# Shaping a minibinder around a tyrosine on a UPF0102 protein

A tyrosine stands among the alanines and leucines of a helix near the N-terminus of the target, UPF0102 protein DFR27_1270 from Umboniibacter. An 84-residue minibinder lays two helices against this site. Every structure and binding verdict here comes from computation, not experiment.

Target sequence: MAKNSVALGAAYEALVVRYLIANGLAIIATNYRCRFGEIDIIASSPDSLIFIEVKYRTANTFGLPEDYLTAAKQRKLIKAAHHFLCENREYQNQPLRFDVIANKNSEIIWIKNAIDCESSWI

Starting binder: SKEESEEIAALLAELFRLLQIFEELIELYKMDEDEAGELLYSLAEVVEYAETPEELEKVLKDFEERSSEITKSMKAEYEERKAQ

Co-folded model of the target and the binder:
């Protein structure tokens, strides 16, 4: 199991990237890292800059896939997104949102606007 | 085109389903095989290069066939161990 976990992650990530493109998004970056955390996928649509967390592991014990965005994880994602914007000023005037892509019951679940705390942006 | 993108999205959704089934069977049978890892890395690579619905459908069929062959072999070994 552990030997194949890296290969599984690579396969799922490639599928998610292609799925997002097929649904009209442009991929800006994958596996963005900074001192505040990591963002799995950064993408854009005509309307928004979208920060995406991917949850595709079956051994999850935390209940529903959207429960993986704890308050601590949300704060890390927001800080990392702000850091990305500091380094990539061309995106600073776009509306932002945070999405989750999950794999549950053999289905893709795309949870749009998974972080519903607009005051944290101001 | 829009119709082509929708077809690609549907094929990718089916690949997600097949990949999740394969993951579950790998875990169930405690498979620790280089063949499973090689297939998974191959999928990651070929899905990136499949540009048309027809090419992606071939990727899907190949993955389904090869993953089924691998899991059938490991299922047989698992059942043999359990019977002993």
């Amino acid at each position: 199991m552990a030997k194949n976990s890296v290969a599984l992650g690579a396969a799922y990530e490639a599928l998610v990237v292609r799925y997002l493109i097929a649904n009209g998004l442009a991929i800006i970056a994958t596996n963005y890292r900074c001192r505040f955390g990591e963002i799995d996928i950064i993408a854009s649509s005509p309307d928004s800059l979208i920060f995406i967390e991917v949850k595709y592991r079956t051994a999850n014990t935390f209940g529903l896939p959207e429960d993986y965005l704890t308050a601590a994880k949300q704060r890390k994602l927001i800080k990392a997104a702000h850091h990305f914007l500091c380094e990539n000023r061309e995106y600073q005037n776009q509306p932002l949102r945070f999405d989750v892509i999950a794999n549950k019951n053999s289905e893709i679940i795309w949870i749009k606007n998974a972080i519903d705390c607009e005051s944290s942006w101001i | 085109s829009k119709e082509e993108s929708e077809e690609i999205a549907a094929l990718l959704a089916e690949l997600f389903r097949l990949l999740q089934i394969f993951e579950e069977l790998i875990e169930l049978y405690k498979m620790d095989e280089d063949e499973a890892g090689e297939l998974l890395y191959s999928l990651a690579e070929v899905v990136e290069y499949a540009e048309t619905p027809e090419e992606l459908e071939k990727v899907l069929k190949d993955f389904e066939e090869r993953s089924s062959e691998i899991t059938k072999s490991m299922k047989a070994e698992y059942e043999e161990r359990k019977a002993q």

Each candidate mutates the binder and is compared with the working design, the best so far.

## The target's N-terminal end

The first candidate is p.Gly37Ser, in binder helix 2, where the glycine backbone hydrogen-bonds to target Asn4. Predicted binding is unchanged. Serine keeps that bond and adds another to Asn4, without evident benefit.

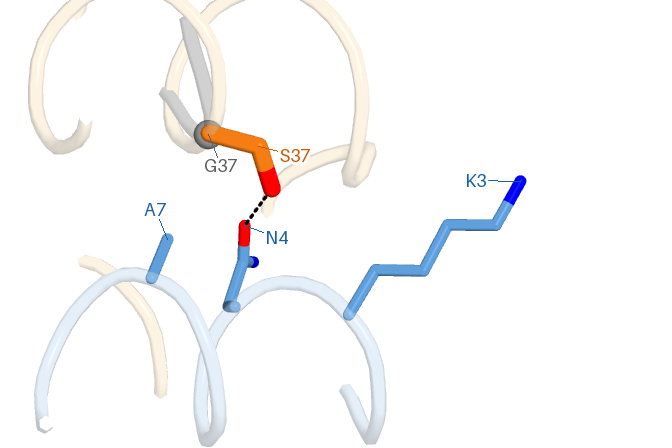
Binder p.Gly37Ser near target Lys3, Asn4 and Ala7, with the old residue gray, the new orange and the target blue. Dashes in these pictures mark polar contacts in a single prediction; the text follows the consensus of the predictions, so the two can differ.

Next, p.Gly37Ser is paired with p.Glu48Leu, replacing a glutamate that grazes target Arg18. The pair comes out level in the prediction. Ser37 meets target Lys3 and Asn4, and Leu48 covers target Ala14, Val17 and Arg18, but extra contact is not enough.

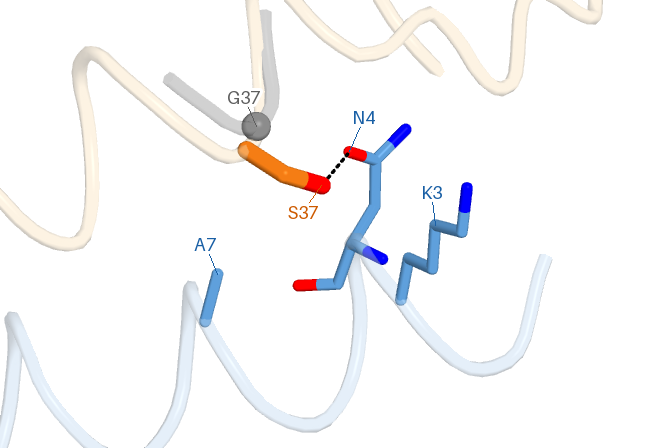
Binder p.Gly37Ser beside target Lys3, Asn4 and Ala7.

## Around target Leu8 and Tyr12

In helix 1, p.Glu23Ala shortens a glutamate that lies against target Leu8, Tyr12 and Thr58 and hydrogen-bonds to the tyrosine. This candidate is more likely to bind, by the model, and becomes the working design. Alanine touches only Leu8, which binder Leu19 now reaches too. Perhaps the hydrogen bond did not repay the cost of taking a charged group partly out of water.

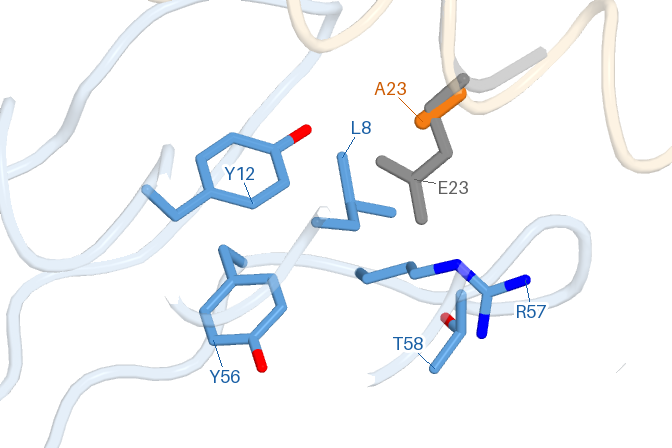
Binder p.Glu23Ala amid target Leu8, Tyr12 and Thr58.

The mutations p.Arg17Lys and p.Leu40Phe replace an arginine resting on target Ser106 and a leucine against target Ala7 and Leu8. Predicted binding holds steady. Lysine adds a salt bridge to target Glu107, and phenylalanine extends to target Asn4. Exposed salt bridges often contribute little, since water competes for both charges.

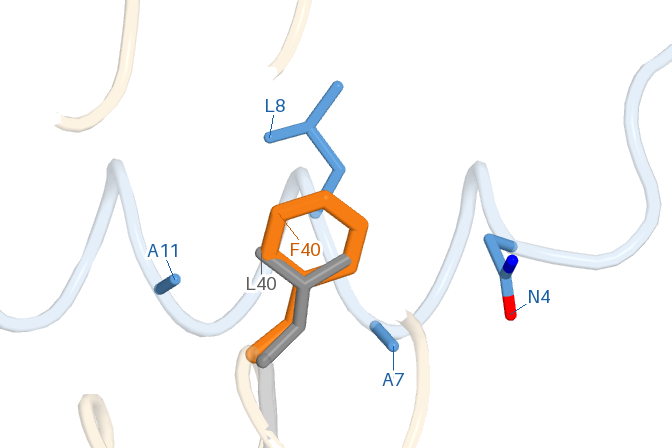
Binder p.Leu40Phe facing target Asn4, Ala7, Leu8 and Ala11.

Another candidate changes that leucine with p.Leu40Gln and adds p.Ala36Gln, where alanine skims target Asn4. It is about as likely to bind, by the model. Gln36 finds no stable partner, while Gln40 keeps the leucine's contacts and takes over from binder Gly37 in hydrogen-bonding to Asn4.

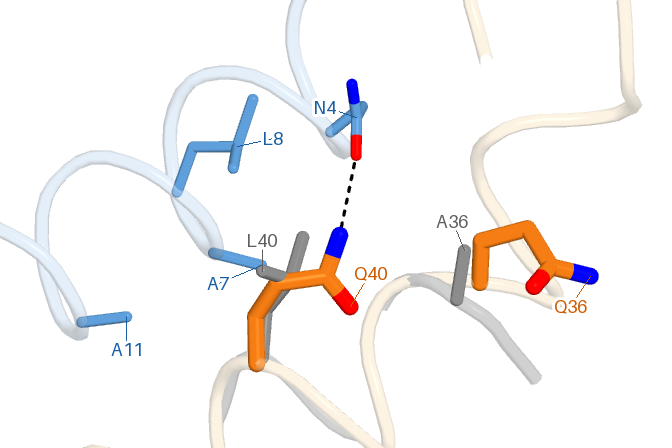
Binder p.Leu40Gln and p.Ala36Gln near target Asn4, Ala7 and Leu8.

## The flanks and the central leucines

Together, p.Arg17Leu and p.Asp34Tyr replace the arginine on target Ser106 and an aspartate salt-bridged to target Lys3. They are predicted to impair binding. Leu17 hardly reaches Ser106, Tyr34 merely leans on Lys3, and binder Phe16 shifts from target Asn103 and Glu107 toward Val16 and Tyr19. The lost charge pair or this shift may be responsible; neither mutation is tested alone.

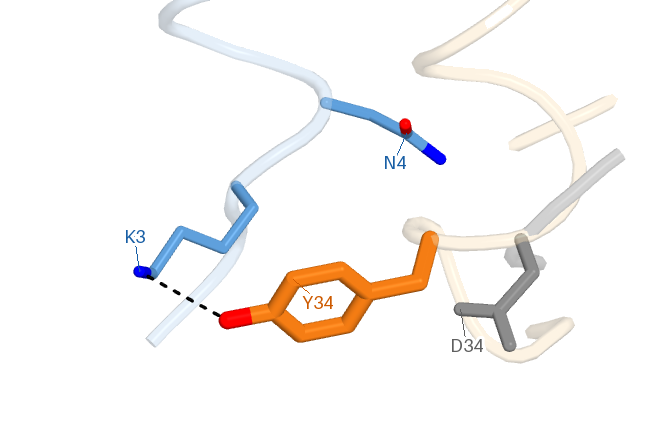
Binder p.Asp34Tyr next to target Lys3 and Asn4.

Now come p.Ser5Met and p.Gln20Ser. The old serine brushes target Ala22; the glutamine hydrogen-bonds to target Tyr12 and Asn103 and touches Ser106. The candidate comes out ahead in the prediction, and both mutations join the working design. Met5 settles on Ala22, Ser20 hydrogen-bonds to Asn103 and Ser106, and binder Val47 gains packing against target Arg18. Added nonpolar contact, a more compact polar side chain, or both could explain the gain.

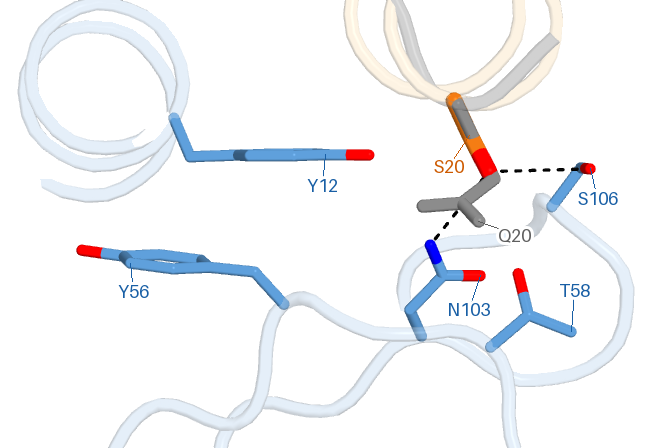
Binder p.Gln20Ser among target Tyr12, Asn103 and Ser106.

With p.Ala9Leu and p.Leu19Asp, the residues replaced are an alanine against target Tyr19 and a leucine nestled among target Leu8, Ala11, Tyr12 and Leu15. The result is far less likely to bind, by the model. No reliable bound arrangement emerges, so new contacts cannot be read. Burying a charge in this nonpolar patch is a plausible cause, though the larger Leu9 could also interfere.

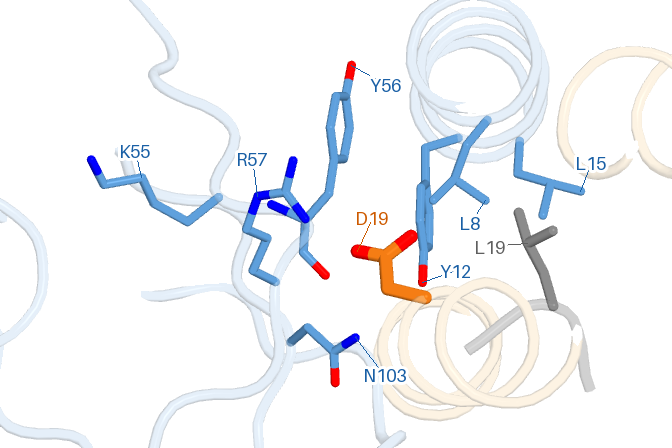
Binder p.Leu19Asp, overlaid on the earlier design's pose, near target Leu8, Tyr12 and Leu15.

## Along the target helix

The mutation p.Ile8His replaces an isoleucine lying on target Ala22. The prediction is a tie. Histidine only brushes target Arg18 and Ala22, suggesting that this packing is dispensable.

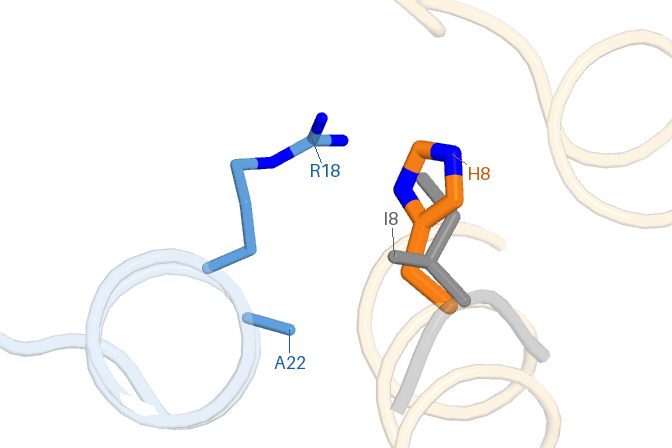
Binder p.Ile8His beside target Arg18 and Ala22.

Next, p.Leu15Trp alters a leucine facing the target's own Leu15, and p.Tyr41Glu removes a ring covering target Ala7 and Ala10. Predicted binding stays about the same. Tryptophan keeps the leucine's contact, while glutamate scarcely touches Ala7. Binder Leu43 now meets target Ala11 and Leu15, possibly compensating.

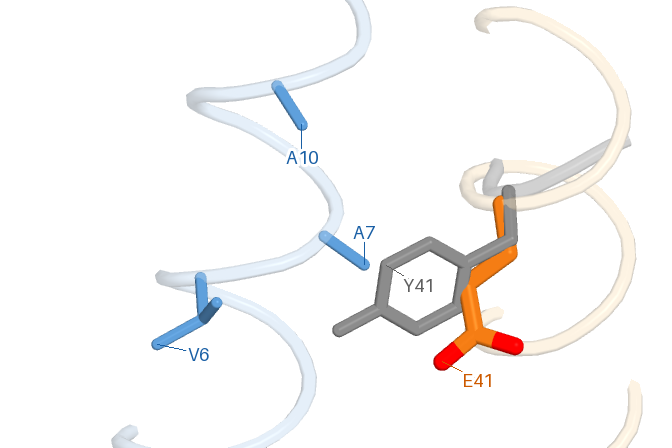
Binder p.Tyr41Glu opposite target Val6, Ala7 and Ala10.

## Polar contacts at target Asn4 and Ser106

One candidate combines p.Ser20Gln with p.Asp32Val. The serine hydrogen-bonds to target Asn103 and Ser106, and the loop aspartate to the backbone and side chain of target Asn4. This pair comes out far behind in the prediction. Gln20 hydrogen-bonds to target Tyr12 instead, Val32 touches target Met1, and binder Val47 loses its packing on target Arg18. Disturbing two polar anchors at once may be the cause, but their shares cannot be separated.

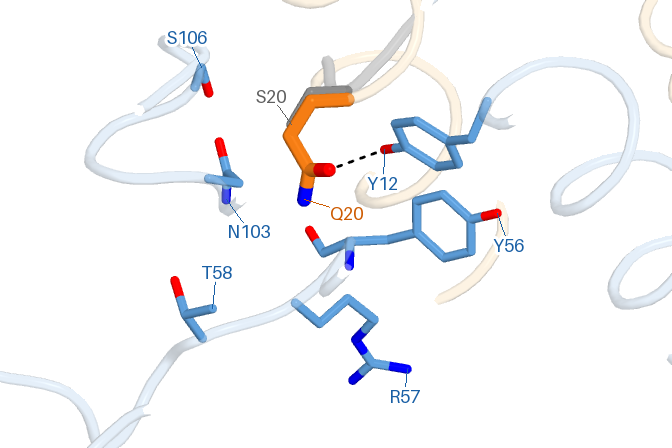
Binder p.Ser20Gln amid target Tyr12, Asn103 and Ser106.

The mutations p.Ile21Lys and p.Ala23Glu change an isoleucine grazing target Ser106 and the alanine on target Leu8. Together they leave predicted binding unchanged. Lys21 rests on Ser106, and Glu23 regains its hydrogen bond to target Tyr12. Alanine's earlier advantage may therefore depend on its neighbors, or the lysine may offset a loss.

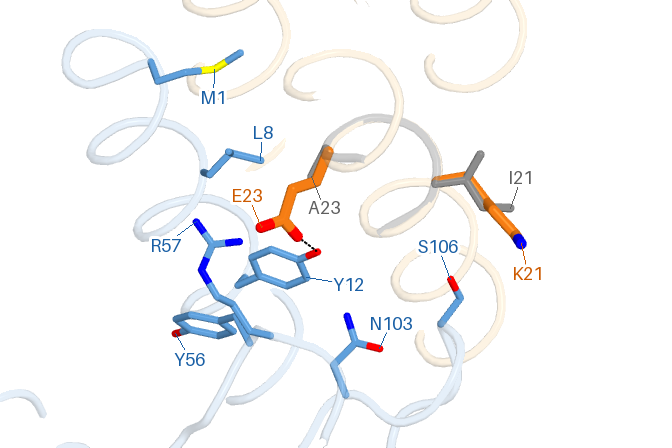
Binder p.Ala23Glu and p.Ile21Lys near target Leu8, Tyr12 and Ser106.

In the binder loop, p.Glu33Gln neutralizes a residue that just reaches target Asn4. The candidate draws level in the prediction. Glutamine stays equally peripheral, while Asn4 loses a hydrogen bond to binder Asp32 and gains one to the backbone of binder Met31.

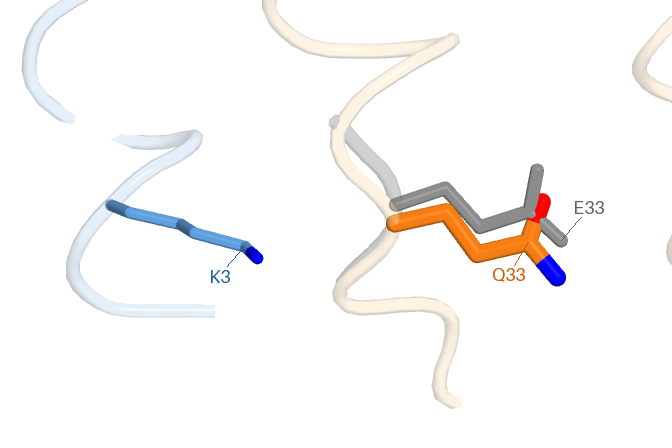
Binder p.Glu33Gln near target Lys3.

The pair p.Ala9Gly and p.Glu24Gln replaces the alanine on target Tyr19 and a glutamate skirting target Thr58 and Ser106. It is neither more nor less likely to bind, by the model. Glycine loosens the Tyr19 contact and glutamine hydrogen-bonds to Ser106; these effects may cancel or both be small.

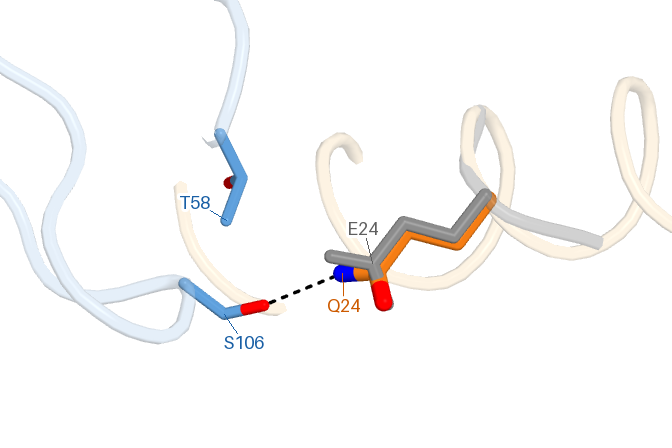
Binder p.Glu24Gln beside target Thr58 and Ser106.

On its own, p.Ile21Leu reshapes the side chain grazing target Ser106. Predicted binding does not move. Leucine makes similarly faint contact, as might be expected of a conservative swap at the edge.

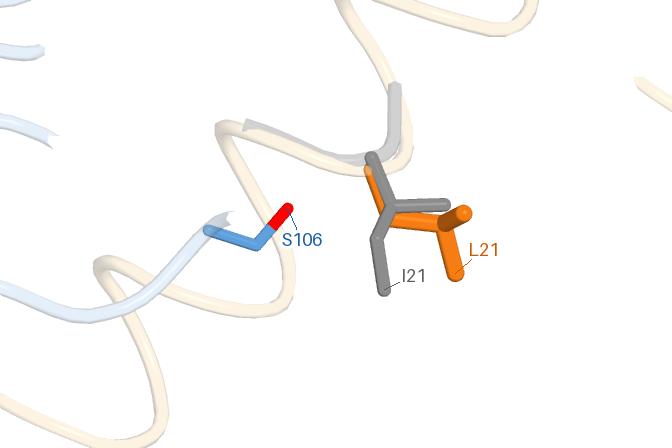
Binder p.Ile21Leu near target Ser106.

## The rim of the interface

In helix 2, p.Tyr41Phe changes the ring over target Ala7 and Ala10, and p.Glu48Tyr replaces the glutamate near target Arg18. The candidate keeps pace in the prediction. Phe41 also reaches target Val6, and Tyr48 covers target Ala14, Val17 and Arg18. As with leucine at binder position 48, wider coverage brings no evident gain.

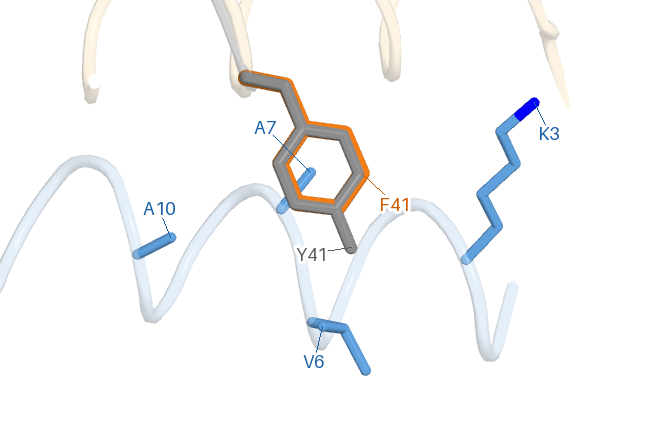
Binder p.Tyr41Phe facing target Val6, Ala7 and Ala10.

The mutation p.Glu24Asp shortens the acid bordering target Thr58 and Ser106. It is predicted to leave binding as it is. Aspartate remains marginal to both, so length probably matters little here.

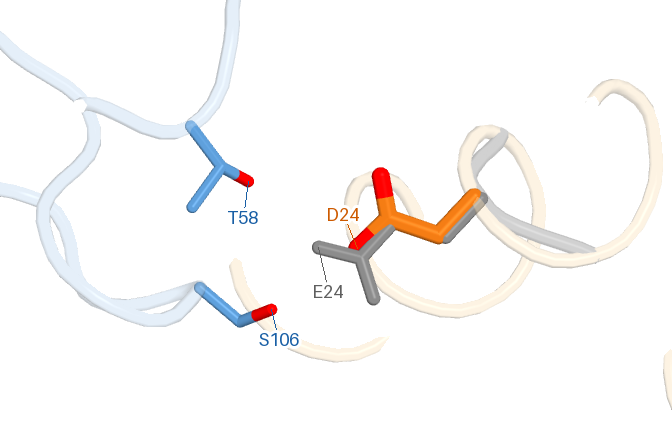
Binder p.Glu24Asp near target Thr58 and Ser106.

With p.Glu33Met and p.Tyr49Phe, the old glutamate skims target Asn4 and the tyrosine has no lasting target contact. The model finds binding about equally likely. Neither replacement engages the target any further, which probably explains the tie.

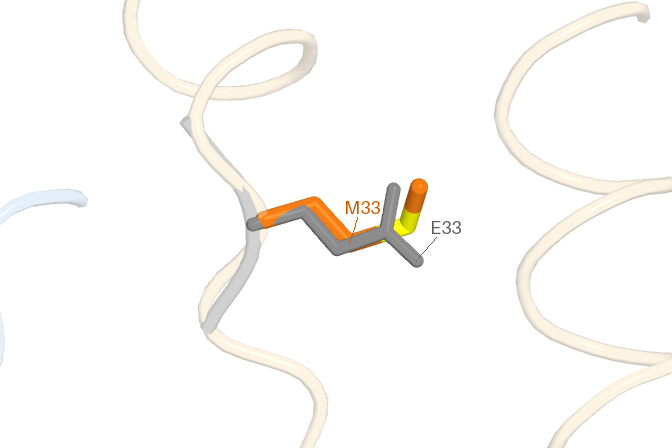
Binder p.Glu33Met, with no target residue close enough to be drawn.

The mutations p.Glu33Ser and p.Leu43Met alter that same glutamate and a leucine just touching target Ala11. This candidate also comes out even in the prediction. Ser33 stays peripheral, while Met43 lies against target Ala11 and Leu15. The contacts do not explain why this closer fit yields nothing.

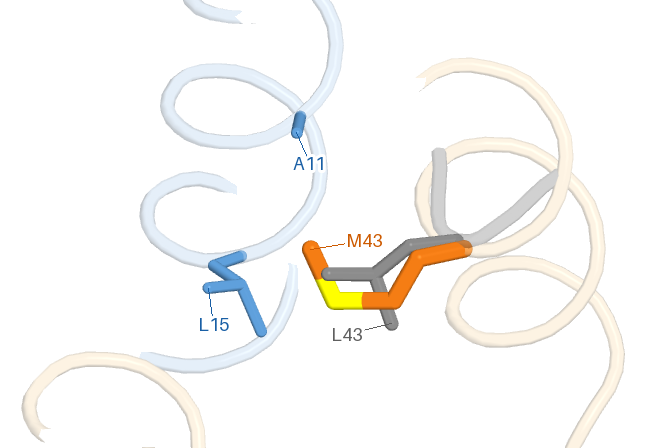
Binder p.Leu43Met against target Ala11 and Leu15.

## What the target asks of a binder

The best design carries p.Ser5Met, p.Gln20Ser and p.Glu23Ala. It has a confidently modelled interface and is predicted to bind better than the starting binder.

Its sequence: SKEEMEEIAALLAELFRLLSIFAELIELYKMDEDEAGELLYSLAEVVEYAETPEELEKVLKDFEERSSEITKSMKAEYEERKAQ

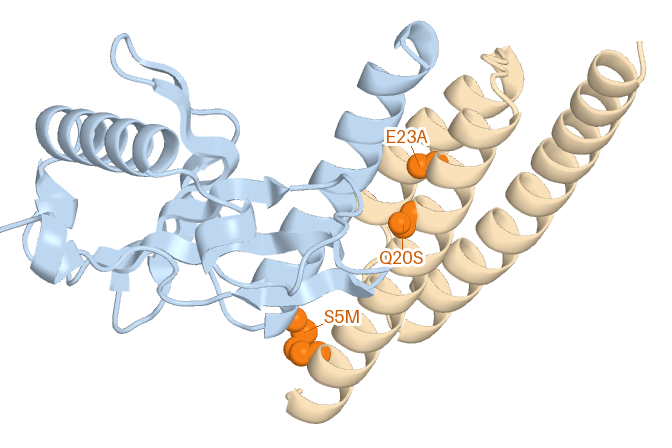
The whole complex, with the target pale blue, the binder pale orange and side chains that differ from the start as orange spheres.

The predictions favor a nonpolar core along the target helix. Binder Phe16 and Leu19 lie against target Tyr12, with Leu19 also spanning Leu8, Ala11 and Leu15. Binder Leu12 and Val47 continue this surface toward target Arg18, although they and Phe16 are never varied. Small side chains are favored near the tyrosine: alanine at binder position 23, depending on context, and serine at 20 to hydrogen-bond with target Asn103 and Ser106. That serine shares its credit with binder Met5, which covers target Ala22.

On the flanks, the predictions favor keeping binder Asp32 by target Asn4, Asp34 by target Lys3 and Arg17 or a similar basic residue by target Ser106. They argue against nonpolar or aromatic replacements there, and against a charge at binder position 19, though all this evidence comes from paired mutations. Binder positions 8, 21, 24, 33 and 48 tolerate the changes tried, and adding contacts at the rim does not by itself improve predicted binding.